# Side-chain replacements in a nanobody designed against a Pedobacter DUF3892 protein

Target, a DUF3892 domain-containing protein from Pedobacter (possibly one domain of it): MAFEVQIMCVNKTTKPDPHKRISSIGGEHKGKKWHISVETAIRGIEAGHWEFYTLVNDQKRYVEIAVSTQGNKYLATSDSADTLDLIGLENCTVHD

Starting nanobody (VHH): EVQLVESGGGLVQAGGSLRLSCVASGIKMDSDGTAWYRQPPGNERDWVATIFLESTRYADSVKGRFTVSRDNAKNTLYLQMNSLEPEDTATYYCWDEQRFIWGQGTLVTVSS

Here is the predicted structure of the unmutated complex.
Amino acid sequence: MAFEVQIMCVNKTTKPDPHKRISSIGGEHKGKKWHISVETAIRGIEAGHWEFYTLVNDQKRYVEIAVSTQGNKYLATSDSADTLDLIGLENCTVHD
Amino acid sequence: EVQLVESGGGLVQAGGSLRLSCVASGIKMDSDGTAWYRQPPGNERDWVATIFLESTRYADSVKGRFTVSRDNAKNTLYLQMNSLEPEDTATYYCWDEQRFIWGQGTLVTVSS
Repeated sequence: MAFEVQIMCVNKTTKPDPHKRISSIGGEHKGKKWHISVETAIRGIEAGHWEFYTLVNDQKRYVEIAVSTQGNKYLATSDSADTLDLIGLENCTVHD
Repeated sequence: EVQLVESGGGLVQAGGSLRLSCVASGIKMDSDGTAWYRQPPGNERDWVATIFLESTRYADSVKGRFTVSRDNAKNTLYLQMNSLEPEDTATYYCWDEQRFIWGQGTLVTVSS
């Protein structure tokens, strides 16, 4: 069975388009902080190398790849929340 | 400079086992996705397995026979290959998913 990785934080851009607002995702696992670009995350999801979820009110929201009207790939949640569950996460502190 | 160095390849009889190692230098791989690929003679590089944190994923052709693992203290990625078949003959490569770095490869030949 595949282990799913919890996204706990995101870094954001100043771009007004919410589909371009997230630049990277991250979290912590057994005391180790991890952090990857959205582009790397998408490549691995498409290749079947990993899967992500986030927690909203203690419920898993699985992460999927969506495509904007301009053809750009971005991360969204599976429950039709688009990017809102991810944008609402705290900023990653790995850059402190 | 950043390097991935594979070792442990060799000649093995069908049904046998072999463990490959990939040692990273110049980077820490403990929070990266790292993968094994293989290139059979005359063919393209095929994905074999990936480990990211505790997530492990395998190509269908190796599920149940191969196990990917990582020792973060030794900065080393492993591939345990059991029940080897002649079709597993290939050069095996280590790959860092975030940094786009390949190792030099290690040859595995499985004889019938």

The target site comprised strand residues F3, V5, H29, K32, K33, W34 and W50, helix residues T40, R43, G44 and A47, and loop residues M1, A2, K30, G48 and H49. In the starting complex, the nanobody's CDR2 lay across the strands, CDR1 reached target K32 and W34, and CDR3 extended toward target R43.

None of these nanobodies was made or assayed, and all structures and effects on binding are computed predictions. Each mutant was built from, and compared with, the best design so far, termed the incumbent. Numbering is sequential along each chain and follows no antibody scheme.

## G33→L and F52→W

With G33→L in CDR1 and F52→W in CDR2, the mutant ranked far higher than the starting design and became the incumbent. Binder G33 had only grazed target W50, whereas L33 lay against target F3, H49 and W50. Binder W52 kept the phenylalanine's contacts with target V5, W34 and W50, lost the target's own F52, and added F3 and H29.

The pose shifted: binder Y37 gained a hydrogen bond to target H49, while binder D30 and S31 left target K32 and W34. The larger hydrophobic side chains probably covered this aromatic surface more fully, although the gain could not be divided between them.

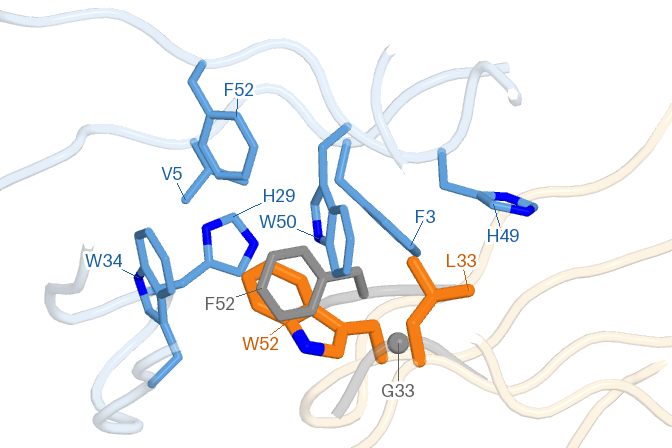
G33→L and F52→W beside target F3, V5, H29, W34, H49, W50 and F52, with old side chains gray, new ones orange and target residues blue. Only one of the repeated predictions is pictured each time, with dashes for its possible hydrogen bonds; a bond that most other predictions lack is treated as absent in the text.

## L53→I

The CDR2 replacement L53→I left the ranking about the same and was not kept. Leucine had touched target K32 and W34; isoleucine touched H29 and K32, and the salt bridge from binder E54 to target K32 disappeared. Either hydrophobic shape seemed acceptable here.

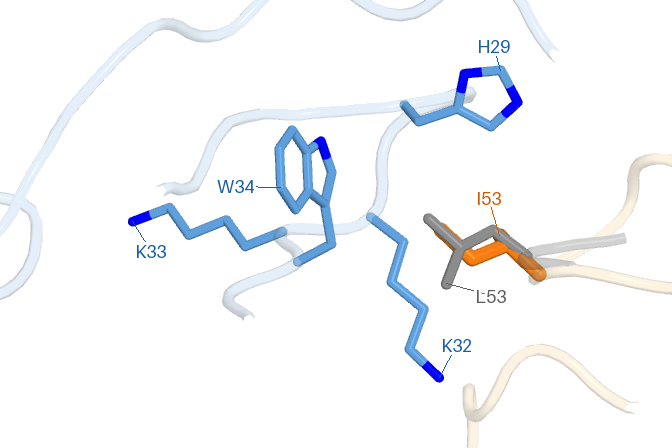
L53→I beside target H29, K32, K33 and W34.

## L33→I

The predicted effect of L33→I was strongly negative. Isoleucine still met target H49 and W50 but no longer reached F3. Binder Y37 lost its hydrogen bond to target H49, and binder E97 bonded to that histidine while giving up target G44 and W50. Isoleucine branches closer to the backbone than leucine, which may have made it a poorer fit among the rings.

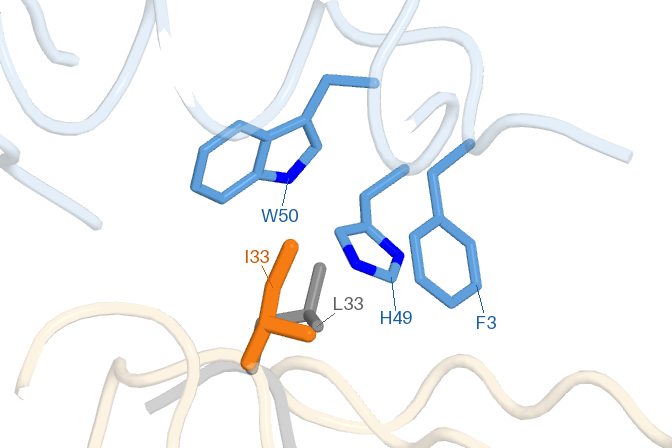
L33→I beside target F3, H49 and W50.

## R57→M

R57→M, in CDR2, ranked far below the incumbent. The arginine had lain along target M1, A2 and F3 and hydrogen-bonded to the A2 backbone. The mutant adopted a different pose, with methionine against target H49 and W50. Methionine is long and flexible but has no charged, hydrogen-donating tip, which may have been what held the target's N terminus.

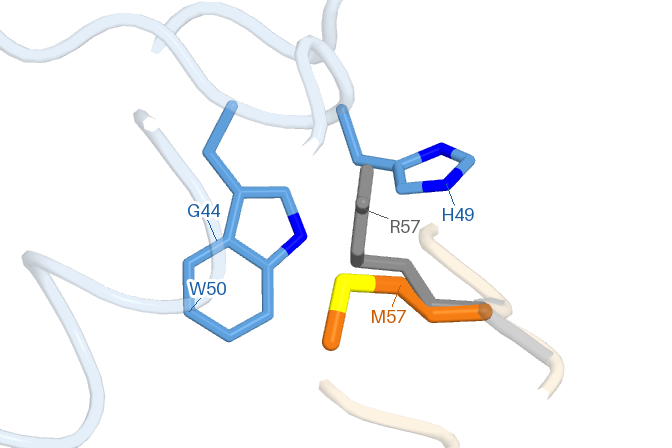
R57→M near target G44, H49 and W50, with the old binder laid onto the new pose.

## F100→W

The modelled interface deteriorated with F100→W in CDR3. Tryptophan retained phenylalanine's contact with target R43 and added G44. Binder W95 and E97 gained contacts too, but hydrogen bonds from binder Y37, R57 and E97 to target H49, A2 and G44, respectively, were lost. Extra bulk beside the helix apparently disturbed more than it contributed.

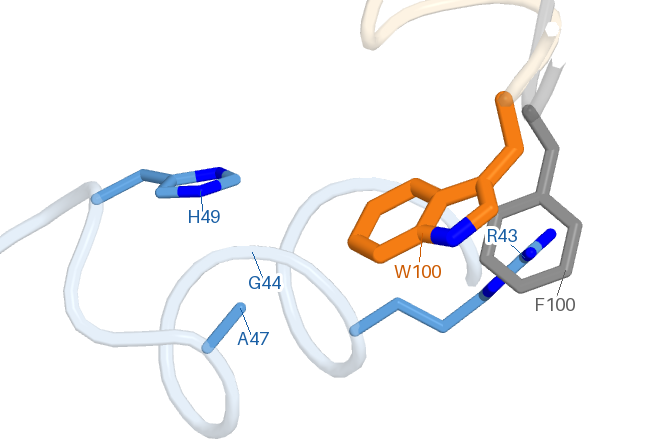
F100→W beside target R43, G44, A47 and H49.

## L33→E

The L33→E mutant ranked far lower. It could not be placed reliably on the target, so its contacts were unknown. A carboxylate in leucine's position among target F3, H49 and W50 would be costly to strip of water, which plausibly accounted for the result.

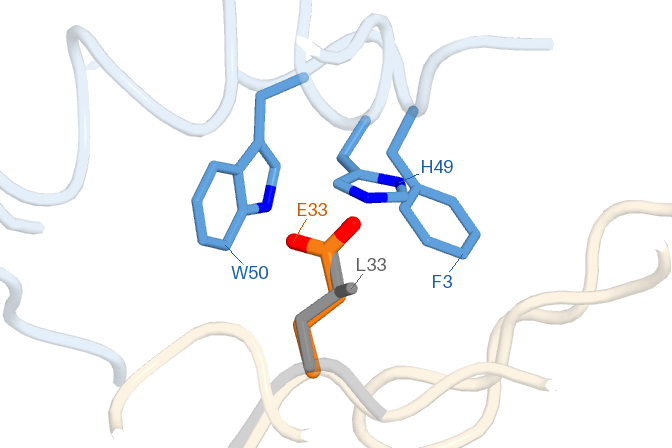
L33→E beside target F3, H49 and W50, with the mutant laid onto the earlier design's pose.

## S55→Y and T56→G

Together, the CDR2 replacements S55→Y and T56→G had a large negative predicted effect. Binder S55 had rested against target F3, which T56 only brushed, and the mutant yielded no dependable binding arrangement. Tyrosine may have crowded the surface, or glycine may have loosened the loop; the two possibilities were not separated.

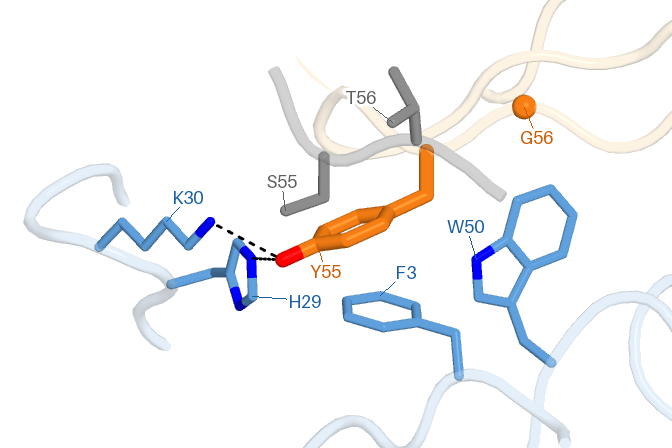
S55→Y and T56→G near target F3, H29, K30 and W50.

## L33→N

L33→N also ranked far lower, and its position on the target remained uncertain. Asparagine resembles leucine in outline but ends in a polar, uncharged amide. Charge alone was therefore unlikely to explain the glutamate result, and the patch formed by target F3, H49 and W50 appeared to prefer a nonpolar partner.

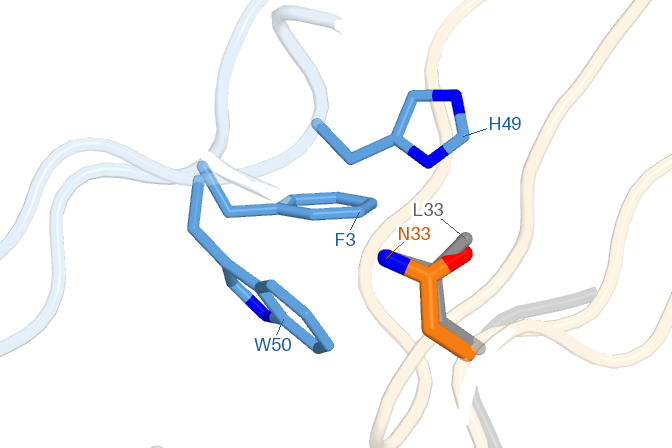
L33→N beside target F3, H49 and W50.

## I51→V

The predicted effect of I51→V was neutral, and the incumbent stood. This CDR2 isoleucine had been only marginally in touch with target F3, and the shorter valine made no persistent target contact. There was evidently little to lose at the interface.

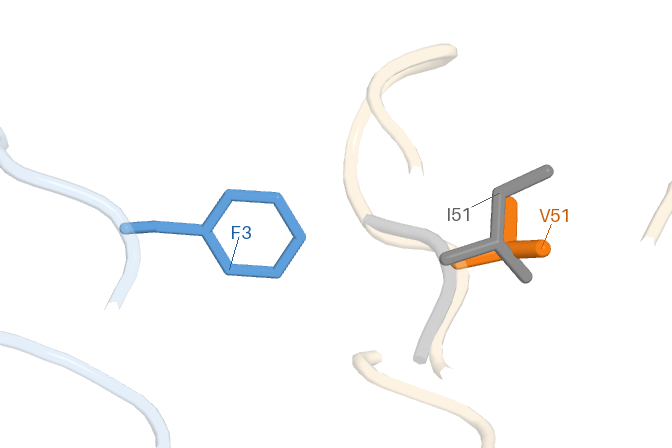
I51→V near target F3.

## F100→N

F100→N improved the modelled interface, and this mutant became the incumbent. Asparagine lay against target R43 just as phenylalanine had. The differences arose elsewhere: binder W47 and T50 came into contact with target H49, T50 through a hydrogen bond as well, while binder Q98 left target I36. Taken with the tryptophan result, this suggested that a smaller, polar residue beside R43 let the rest of the nanobody settle more favorably.

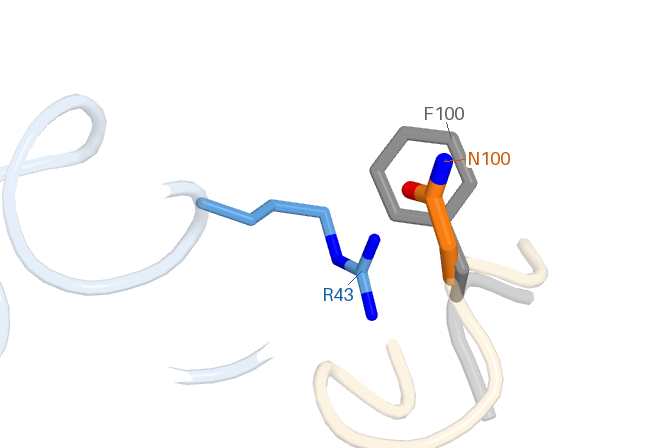
F100→N beside target R43.

## Q98→I

The mutant carrying Q98→I in CDR3 ranked far lower. The backbone hydrogen bond from this position to target R43 survived, and the only loss was between binder W95 and target A47. These contacts did not explain so large a drop. A branched hydrophobic residue may have suited the loop or its polar surroundings poorly.

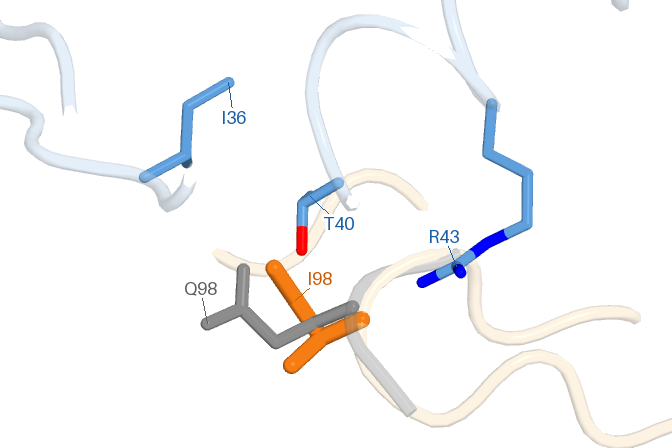
Q98→I near target I36, T40 and R43.

## E97→N

The predicted effect of E97→N in CDR3 was positive, and the replacement was carried forward. Glutamate had formed a salt bridge with target R43, hydrogen-bonded to the G44 backbone and touched T40 and W50. Asparagine instead hydrogen-bonded to the target T40 backbone and lay against R43, keeping the bond from its own backbone to that arginine. Binder L53 also gained contact with target H29.

The mutant thus ranked higher despite losing a salt bridge. A short amide, able to donate hydrogen bonds to backbone carbonyls, may have matched the helix better than a longer acid.

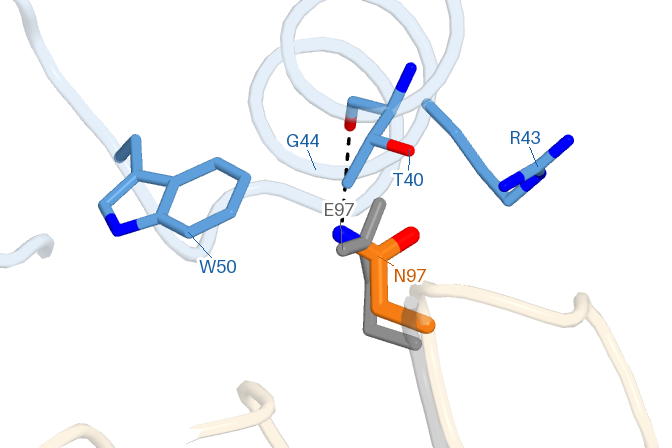
E97→N beside target T40, R43, G44 and W50.

## K28→T

K28→T made no appreciable difference to the ranking and was not adopted. Neither residue at this CDR1 position engaged the target consistently, so the change in length and charge had little to act on.

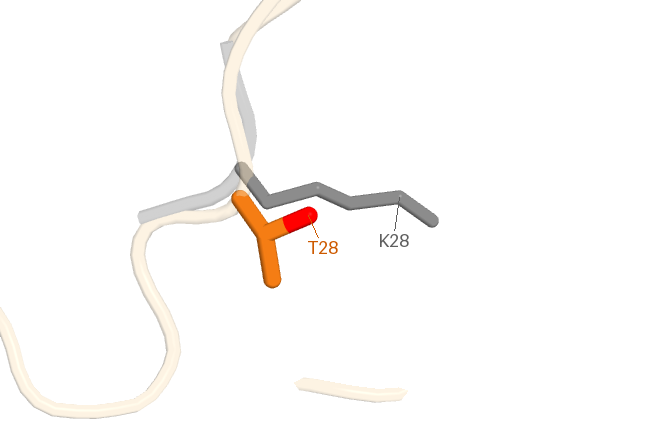
K28→T, with no target residue close enough to be drawn.

## L33→I and T56→I

Combining L33→I with T56→I produced a mutant that ranked lower. This time I33 reached target F3 as well as H49 and W50, and I56, like threonine, only skimmed F3. Binder N97 and Q98 even gained hydrogen bonds to target G44 and R43, so lost contacts offered no explanation. The decline agreed with the earlier preference for leucine at position 33, perhaps a matter of finer fit, but a contribution from T56→I could not be excluded.

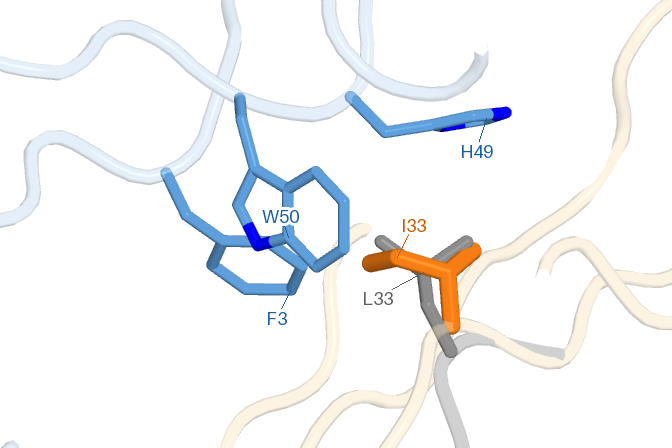
L33→I beside target F3, H49 and W50.

## E54→D and R57→K

The modelled interface was essentially as good with E54→D and R57→K, and the incumbent was retained. Aspartate preserved the salt bridge to target K32. Lysine stayed against target M1 and F3, but lost arginine's contact with A2 and its hydrogen bond, by then to the M1 backbone. Set against the methionine result, this suggested that a positive charge at position 57 mattered more than that particular bond.

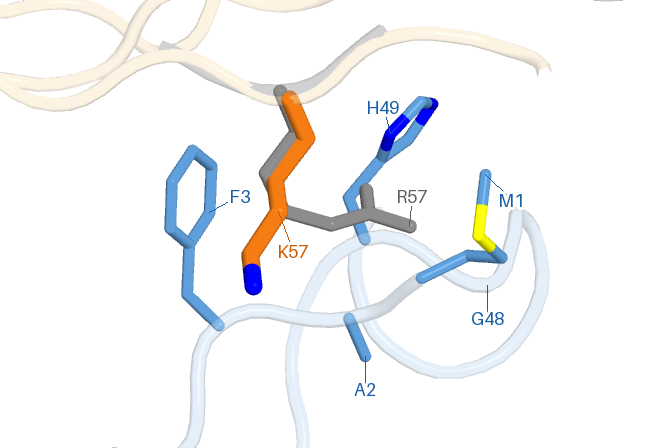
R57→K beside target M1, A2, F3, G48 and H49.

## T50→Q

T50→Q in CDR2 had a negative predicted effect. Glutamine kept threonine's contacts with target F3 and H49, including the hydrogen bond, and added a bond to the H49 backbone. However, binder R57 lost its contact with target A2 and its bond to M1. The longer side chain may have gained locally at the expense of the neighboring fit.

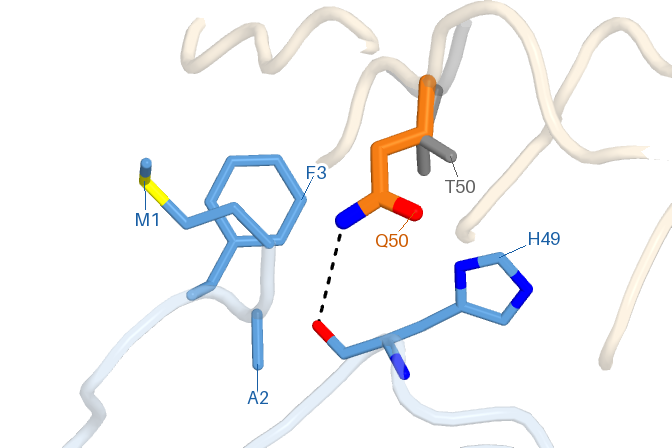
T50→Q beside target M1, A2, F3 and H49.

## W95→Y and N97→E

The CDR3 double mutant W95→Y, N97→E ranked below the incumbent. Tryptophan had lain against target R43 and H49, which the smaller tyrosine scarcely reached. Glutamate restored the salt bridge to target R43, yet binder W47 and T50 lost their hold on target H49. The result was consistent with the earlier advantage of N97, although the cost of W95→Y was not isolated.

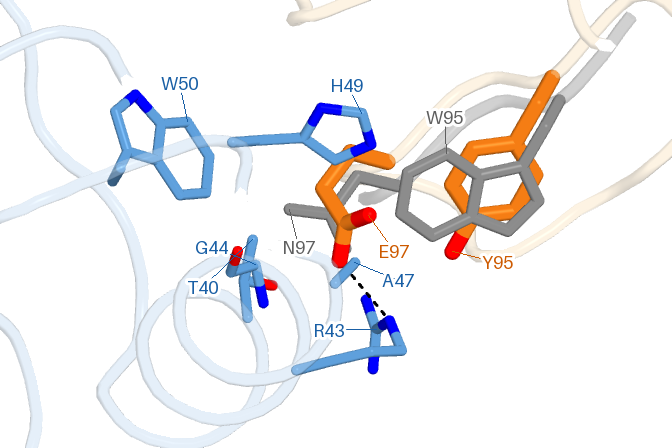
W95→Y and N97→E near target T40, R43, G44, A47, H49 and W50.

## L33→P

With L33→P, the modelled interface deteriorated sharply. The pose shifted, and proline met target I36, T40 and W50, leaving F3 and H49. Binder D30 and S31 regained their starting contacts, but binder Y37 and T50 lost their hydrogen bonds to target H49. Although nonpolar, proline is short and constrains the backbone, so it probably could not occupy the space as leucine did.

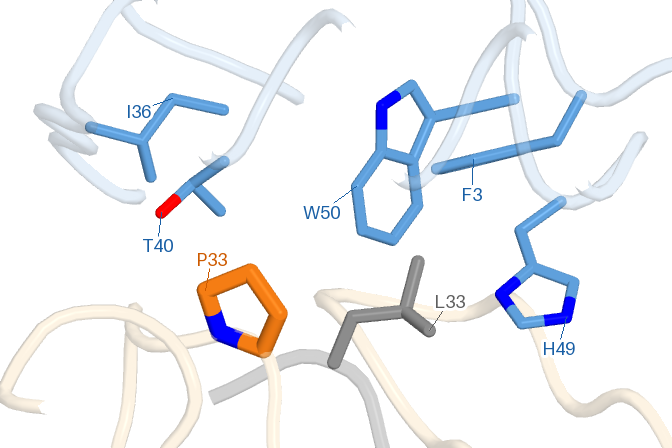
L33→P near target F3, I36, T40, H49 and W50.

## A35→S and T56→M

A35→S in CDR1 together with T56→M ranked about level with the incumbent, and neither was kept. Before and after, binder position 35 only grazed target H49 and position 56 only grazed target F3. Both seemed too peripheral for these replacements to register.

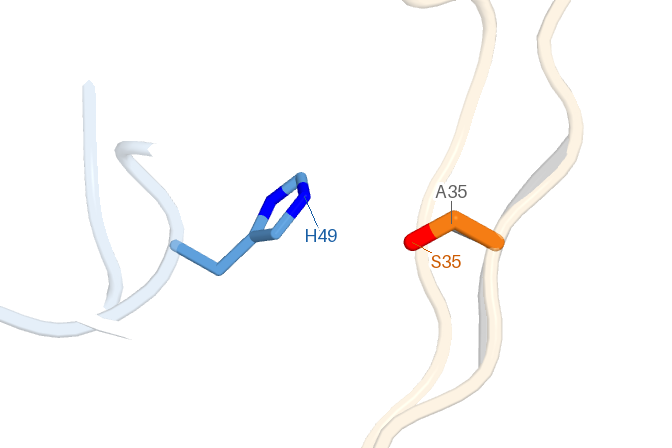
A35→S near target H49.

## The best design and what the target favors

The best design carried G33→L, F52→W, E97→N and F100→N. It ranked far higher than the start, and its interface was predicted with confidence.

Final nanobody: EVQLVESGGGLVQAGGSLRLSCVASGIKMDSDLTAWYRQPPGNERDWVATIWLESTRYADSVKGRFTVSRDNAKNTLYLQMNSLEPEDTATYYCWDNQRNIWGQGTLVTVSS

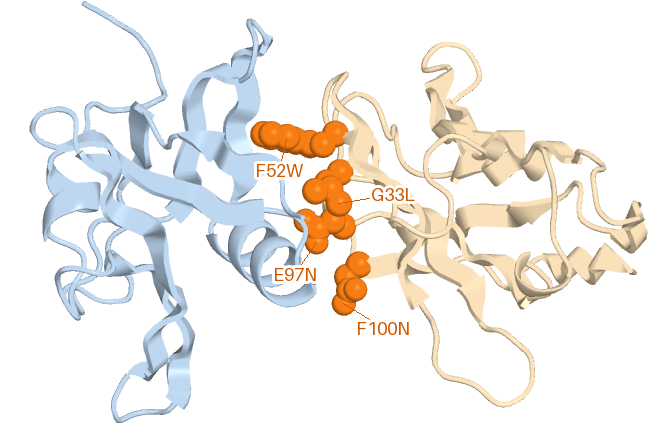
The whole final complex, with the target pale blue, the binder pale orange and side chains differing from the start as orange spheres.

The predictions favored a hydrophobic center, with binder L33 against target F3, H49 and W50, and binder W52 spanning target F3, V5, H29, W34 and W50. Position 33 appeared to need leucine's shape as well as its nonpolar character, since isoleucine, proline, asparagine and glutamate all ranked lower.

Around this center, binder Y37 and T50 hydrogen-bonded to target H49, with W47 and W95 alongside. The models favored a compact residue at binder position 50, a long basic one at 57 along the target's N terminus, and amides at 97, 98 and 100 facing target T40 and R43. Binder L53 and an acid at 54 met target K32, and conservative replacements there were tolerated, as were those tried at 28, 35 and 51.

The predictions argued against aromatic bulk at binder position 100, isoleucine at 98, methionine at 57, glutamine at 50 and the pairing of Y55 with G56. They also argued against judging a replacement by one added bond, because neither the salt bridge from E97 to target R43 nor the extra hydrogen bond from Q50 came with a higher rank.